Binding this site on Replication factor A protein 3 from Sphaeropleales means covering a long stretch of aromatic and aliphatic side chains while accommodating the charged groups and exposed backbone among them.

Target sequence: MNVDQPTPRVGFPQLKNYIGKTVIFVGKVETLQGQQVQMSAPDGSRVTIQAGNSTFDTQFAEVTGTVVDPMTIREESHVEFGEKFDLNLYNEFLKLSNGQYAELFYPAGFA

Starting minibinder, 69 residues: MSKKTKKKIKKVILKLFKLQLEAYLEAGATKKELKKISKQFFNNIKNFDELRDALKEEMEKILKKALKQ

A model of the two together, with the target as the first chain:
Amino acid sequence: MNVDQPTPRVGFPQLKNYIGKTVIFVGKVETLQGQQVQMSAPDGSRVTIQAGNSTFDTQFAEVTGTVVDPMTIREESHVEFGEKFDLNLYNEFLKLSNGQYAELFYPAGFA
Amino acid sequence: MSKKTKKKIKKVILKLFKLQLEAYLEAGATKKELKKISKQFFNNIKNFDELRDALKEEMEKILKKALKQ
């Protein structure tokens, strides 16, 4: 068990590459609908969170969960980030960390 | 990496690092949790000591605030 290996932080474009894997996703809560939560990803795309009985009480949240399909994450836990969070800045980080400079944030060959 | 590219990367990453650590602190993150999150940003940095050092320094500032001295 690799308890020290970082969990990848991803946006919408990366979800298709992580089906079945645990990721960290940060976004804005848009709609609460029973046991599902619709969130806006940092790039503006919509992602469905299968939240079960978990509640989302602030506009921004960080979700740790398993990717079920290219648009859906099954939540394992989340952290409430409050009513302000700079998703545009977070998207710039995602471009760097999932692109040319990924090795600054993840071990070589990770993902 | 060019000097201009290094400066841009450092600026963006440090700004985000501050944003995320402050968000975690407001959400009630423990010192242990903040250190773990911080490792994601600096443990694999190679050939960019300035960025790694800046991230460690910022982590320590935030941890100091969390302890209230």

All structures and binding outcomes here were computed, and none was measured in an experiment.

The binder's first helix ran from target Y101, across L96, F93, Y90 and L89, to F85 and F81, where binder Y24 hydrogen-bonded to target R9 and E62. The second helix and the following loop reached target R9, F93, Y106 and P107. Each variant was built on the best design so far, which I call the parent.

## Variant 1: A23H

For binding to the target, A23H was predicted to be beneficial. In the first helix, alanine had touched only target F81. Histidine kept that contact, reached F85 and hydrogen-bonded to the K84 backbone, while binder Q20 gained contacts with target E62 and F81. A small polar ring probably suited this mix of aromatics and exposed backbone. H23 was carried forward.

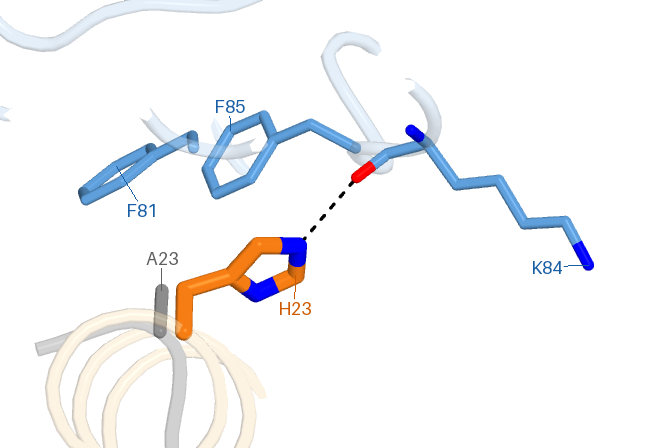
A23H beside target F81, K84 and F85, with the old side chain gray, the new one orange and target residues blue. Throughout, dashed lines are the polar contacts of just the one model drawn; the description keeps to bonds found in a majority of the models.

## Variant 2: Y24R+N43D

The way I read the prediction, Y24R+N43D was a large loss for binding. Binder Y24 had bonded to target R9 and E62 and lain against V79 and F81, whereas loop residue N43 had no stable contact. The variant could not be placed reliably. I suspected the missing tyrosine, but the pair did not isolate it.

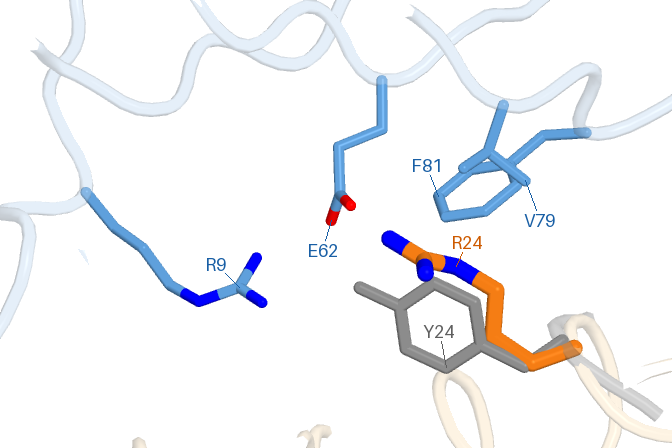
Y24R, overlaid on the parent's pose, with target R9, E62, V79 and F81.

## Variant 3: L19E

In the L19E variant, the modelled interaction with the target was greatly weakened. Leucine in the first helix had rested on target F85. Glutamate sat near the negative charge of target D86, and binder Q20 lost its contacts with target E62 and F81. In this parent, repulsion without a compensating bond may have been the cost.

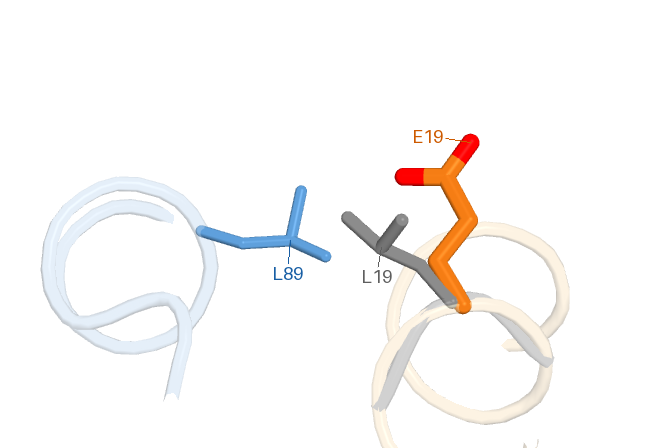
L19E near target L89, with the parent overlaid on the new pose.

## Variant 4: L19F+F41W

If tested, L19F+F41W would be expected to come out far behind the parent. Binder L19 had contacted target F85, and F41 in the second helix had contacted target R9. No dependable binding mode emerged. Both side chains grew, so crowding was plausible at either position.

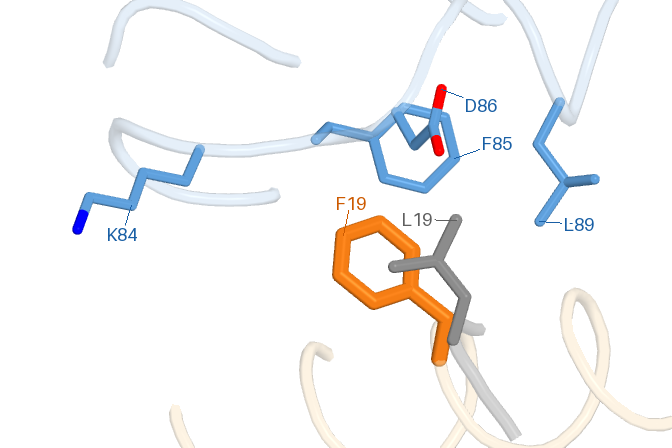
L19F with target K84, F85, D86 and L89.

## Variant 5: N44D

Introducing N44D into the binder sharply lowered its predicted affinity. This loop asparagine had touched target P6, and the variant had no convincing placement. Aspartate is about the same size, so the likelier problem was its negative charge or the loss of the amide's hydrogen-bond donor.

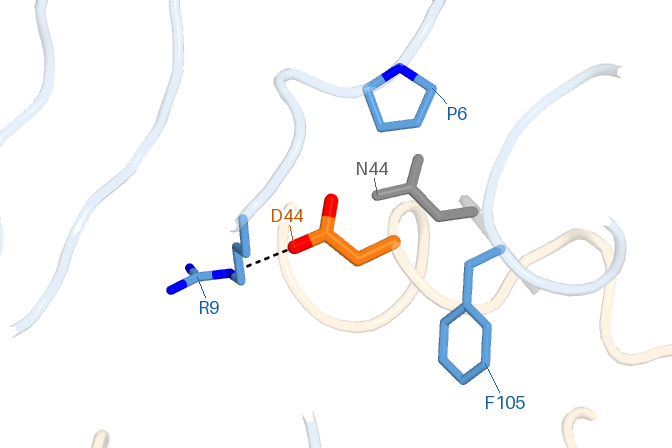
N44D with target P6, R9 and F105.

## Variant 6: I45D

For computed binding, I45D was very harmful. The loop isoleucine had only grazed target L104, yet the variant's position on the target became uncertain. That light contact hardly explained the loss, though a charge may have been unwelcome beside a hydrophobic patch.

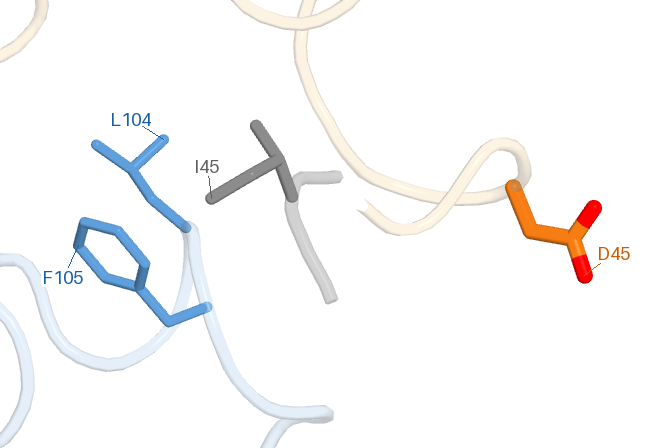
I45D, overlaid on the parent's pose, with target L104 and F105.

## Variant 7: A27R

As I saw it, A27R was a major loss for predicted binding. Alanine in the first helix had brushed target V79 and E80, whereas arginine found no steady partner. The binder shifted, with its I9 moving from target Y101 to F105 and its V12 and I13 losing target L96 and F105. The long side chain may have unseated the helix.

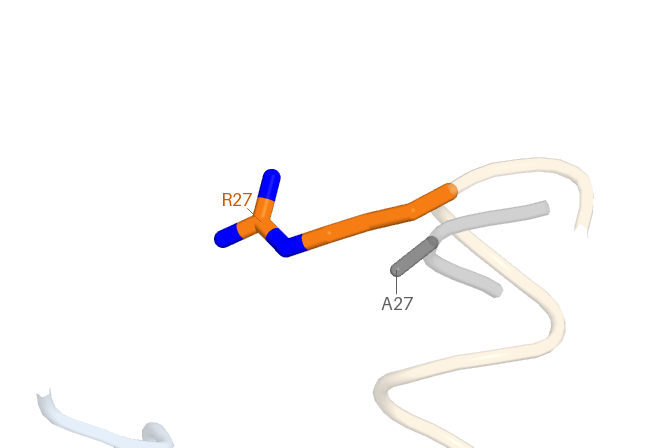
A27R, with the parent overlaid on the new pose and no target residue close enough to draw.

## Variant 8: H23F+I45V

In the H23F+I45V variant, the computed interaction was much weaker, and no reliable complex was found. Phenylalanine could not supply histidine's hydrogen bond to the target K84 backbone, while valine shortened the side chain near target L104. Either substitution could have been responsible.

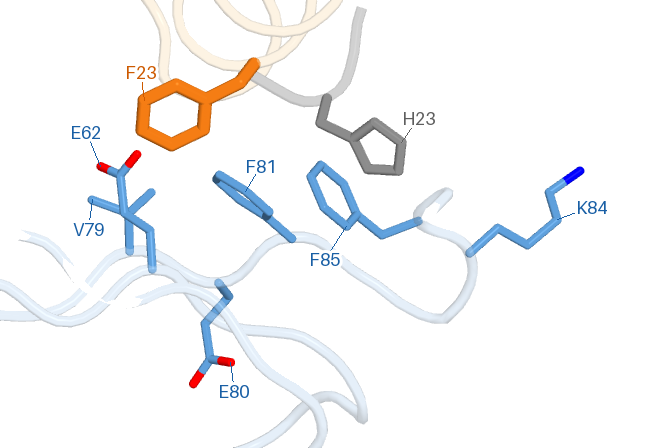
H23F with target E62, V79, E80, F81, K84 and F85.

## Variant 9: H23W

In a test, H23W would be expected to trail the parent badly. Histidine had fitted against target F81 and F85 while bonding to the K84 backbone, and tryptophan left the docking unresolved. An aromatic ring alone was apparently insufficient, with histidine's size and nitrogen placement probably both mattering.

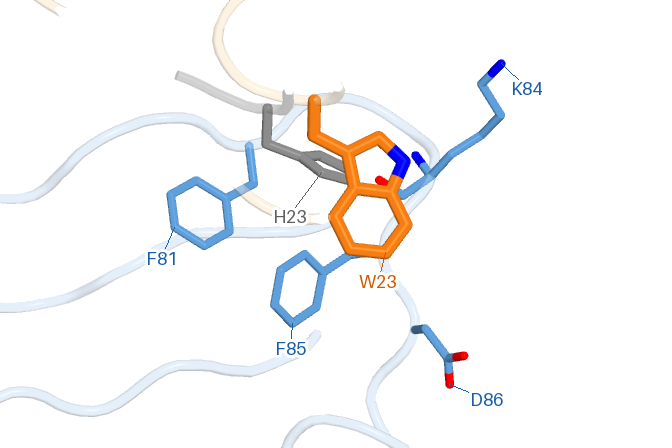
H23W with target F81, K84, F85 and D86.

## Variant 10: L16T

Introducing L16T raised the binder's predicted affinity. Midway along the first helix, leucine had contacted target L89, Y90 and F93. Threonine kept only the aromatic partners, and binder M1 lost a contact with target L104. These losses did not explain the gain, although a smaller residue may have let the helix settle better. T16 joined H23 in the parent.

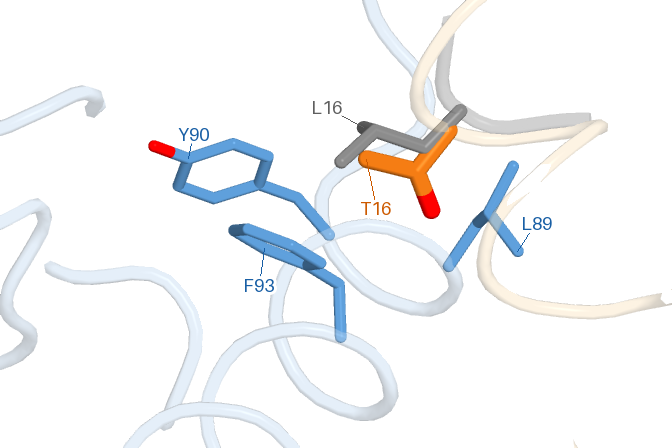
L16T with target L89, Y90 and F93.

## Variant 11: I9V+Q20R

For modelled binding, I9V+Q20R was severely harmful. Binder I9 had leaned on target Y101, and binder Q20 had bonded to target E62 amid F81, F85 and Y90. The variant had no trustworthy pose. Arginine might have fitted poorly among those rings and near target R9, but its effect was not separated from the valine's.

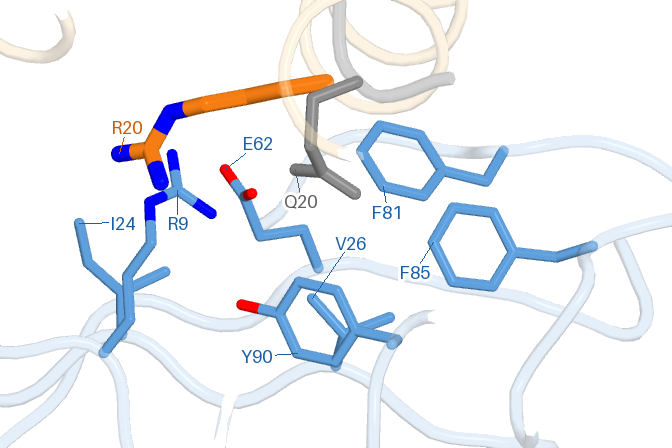
Q20R, overlaid on the parent's pose, with target R9, I24, V26, E62, F81, F85 and Y90.

## Variant 12: Y24R

To my eye, Y24R alone was a large loss for predicted binding. Arginine retained the packing against target V79 and F81 and formed a salt bridge with E62. However, tyrosine's bond to target R9 disappeared, and binder Q20 lost target F85. The salt bridge apparently could not repay what this parent gave up.

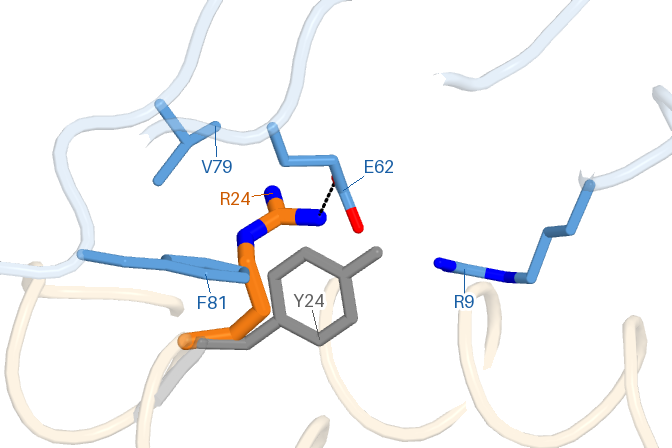
Y24R with target R9, E62, V79 and F81.

## Variant 13: T5E+L19E

In the T5E+L19E variant, the modelled interaction was strengthened. Early in the first helix, E5 hydrogen-bonded to target Y101, which threonine had simply touched. Binder E19 kept leucine's contact with target F85, added D86 and bonded to its backbone. Binder H23 gained a bond to the target F81 backbone, while binder Q20 switched its bond from target E62 to R9 and left F85.

L19E alone had fared badly, but here it had E5 and T16 alongside it. That setting may have let the carboxylate find a backbone partner, though neither substitution could be credited separately. Both were carried forward.

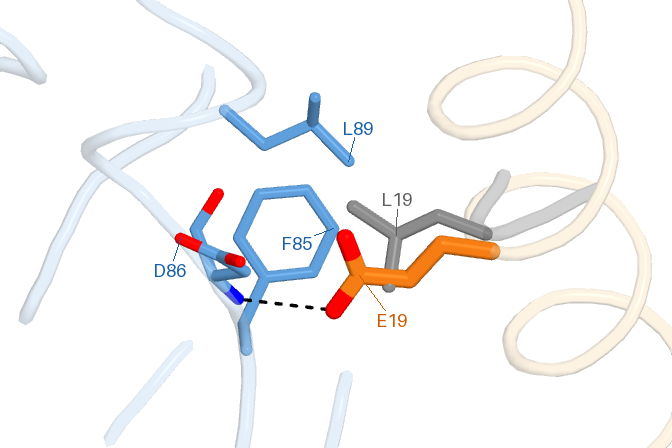
L19E with target F85, D86 and L89.

## Variant 14: Y24R+N44D

If tested, Y24R+N44D would be expected to fall well behind the parent. Binder Y24 had bonded to target R9 and E62, and binder N44 to the target F105 backbone. No credible complex remained, consistent with the damage each substitution had done alone in earlier parents.

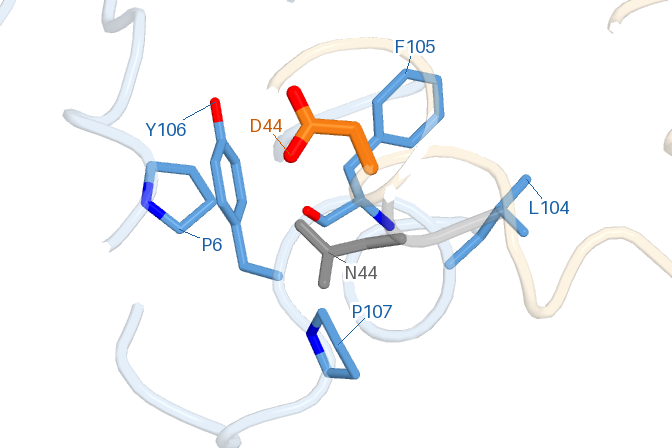
N44D with target P6, L104, F105, Y106 and P107.

## Variant 15: I13V+K15R

Introducing I13V+K15R into the first helix raised the computed affinity. Binder V13 contacted target F93 as well as F105, where isoleucine had reached only F105. Binder R15 lay against target L89, as lysine had. The smaller valine may have nested better between the rings, but neither substitution was tried alone. Both entered the parent.

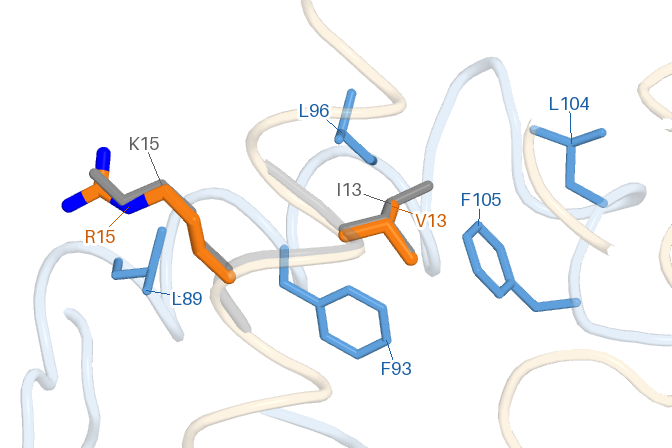
I13V+K15R with target L89, F93, L96, L104 and F105.

## Variant 16: Y24R

For predicted binding, Y24R on this parent was inconsequential. Arginine again paired with target E62 and covered V79 and F81. This time the parent's tyrosine had no bond to target R9, so there was perhaps less to lose than in variant 12. The parent kept Y24.

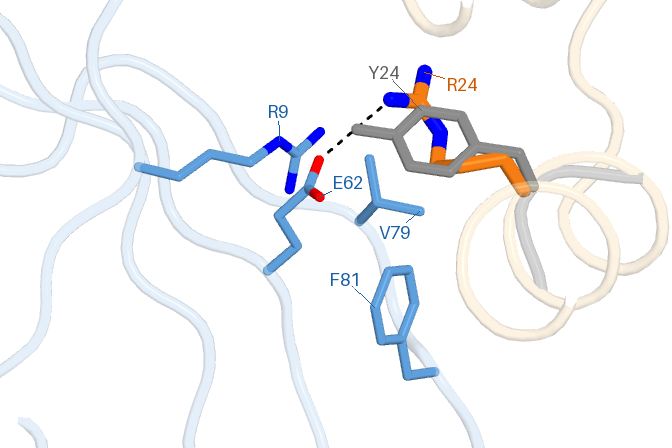
Y24R beside target R9, E62, V79 and F81.

## Variant 17: F48L

My reading was that F48L meant a heavy loss for modelled binding. Both side chains at this loop position touched target L104. Elsewhere, binder Q40 lost its bond to target R9, and binder N44 traded target P107 for P6 and a backbone bond with F105. The phenyl ring may have helped position the loop and second helix.

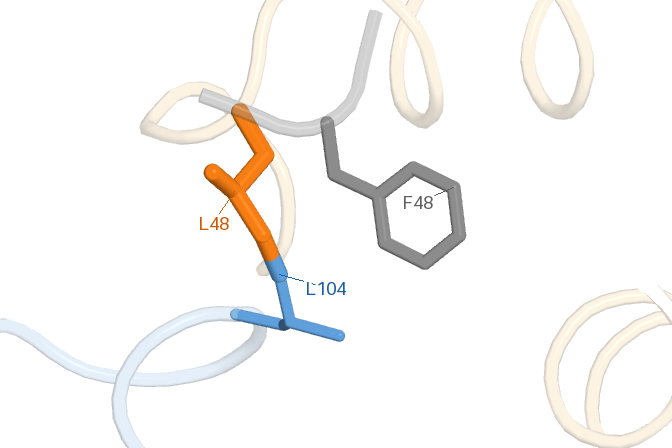
F48L near target L104, with the parent overlaid on the new pose.

## Variant 18: A27Q

In the A27Q variant, the predicted interaction was greatly weakened. Glutamine made fuller contact than alanine with target V79 and E80 and bonded to the E80 backbone. Meanwhile, binder E19 lost its packing against target D86, and binder H23 and Q40 lost their bonds to target K84 and R9. As with arginine, a longer residue here seemed to disturb the wider interface.

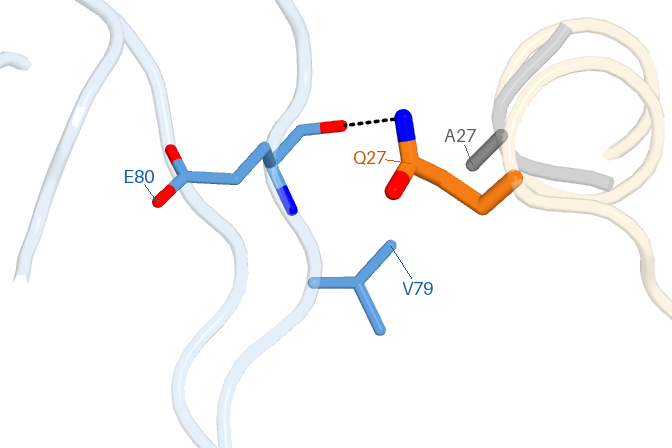
A27Q with target V79 and E80.

## Variant 19: Y24R+N44D

Tested on the updated parent, Y24R+N44D would be expected to finish far behind it. Binder Y24 had bonded to target E62, and binder N44 had nestled against target F105, Y106 and P107. The variant could not be docked with confidence. Because Y24R alone was neutral on this same parent, N44D was the likely cause, by itself or in combination.

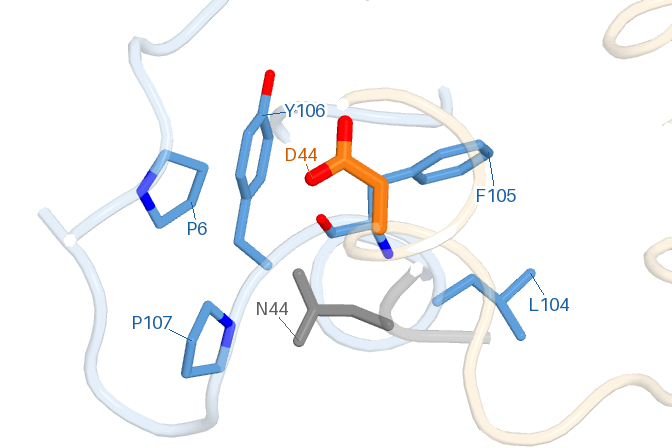
N44D, overlaid on the parent's pose, with target P6, L104, F105, Y106 and P107.

## What the target wants

The best design was variant 15, which carried T5E+I13V+K15R+L16T+L19E+A23H. It had a confidently modelled interface and was predicted to bind far better than the starting design.

Final sequence: MSKKEKKKIKKVVLRTFKEQLEHYLEAGATKKELKKISKQFFNNIKNFDELRDALKEEMEKILKKALKQ

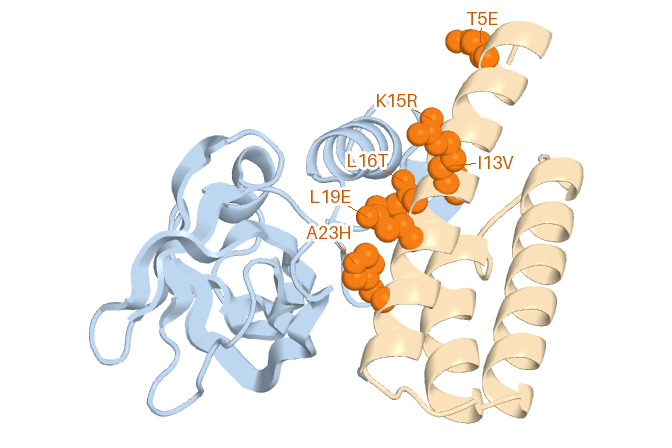
The final complex, with the target pale blue, the binder pale orange and side chains that differ from the start as orange spheres.

Along the first helix, the predictions favored compact side chains against the target's Y90, F93, L96 and F105 surface, supplied by binder V12, V13 and T16. Binder I9 covered target L96 and Y101, and binder R15 covered target L89. Around that core, they favored polar groups with specific partners: binder E5 with target Y101, E19 with the target D86 backbone, and Q20 and Q40 with target R9. Glutamate at 19 appeared in an improved design only alongside E5 and T16.

Near target F81, the preference was for residues that both pack and hydrogen-bond. Histidine suited binder position 23, and tyrosine was the safer choice at 24, where arginine was tolerated only in the final parent. Binder F41 covered target R9 and F93, while the uncharged loop residues N44, I45 and F48 held the target segment from L104 to P107.

The predictions argued against larger rings at binder position 23, long side chains at 27, aspartate at 44 or 45, and leucine in place of F48. They favored preserving contacts along the whole interface, since a new hydrogen bond or salt bridge at one position did not reliably improve the design.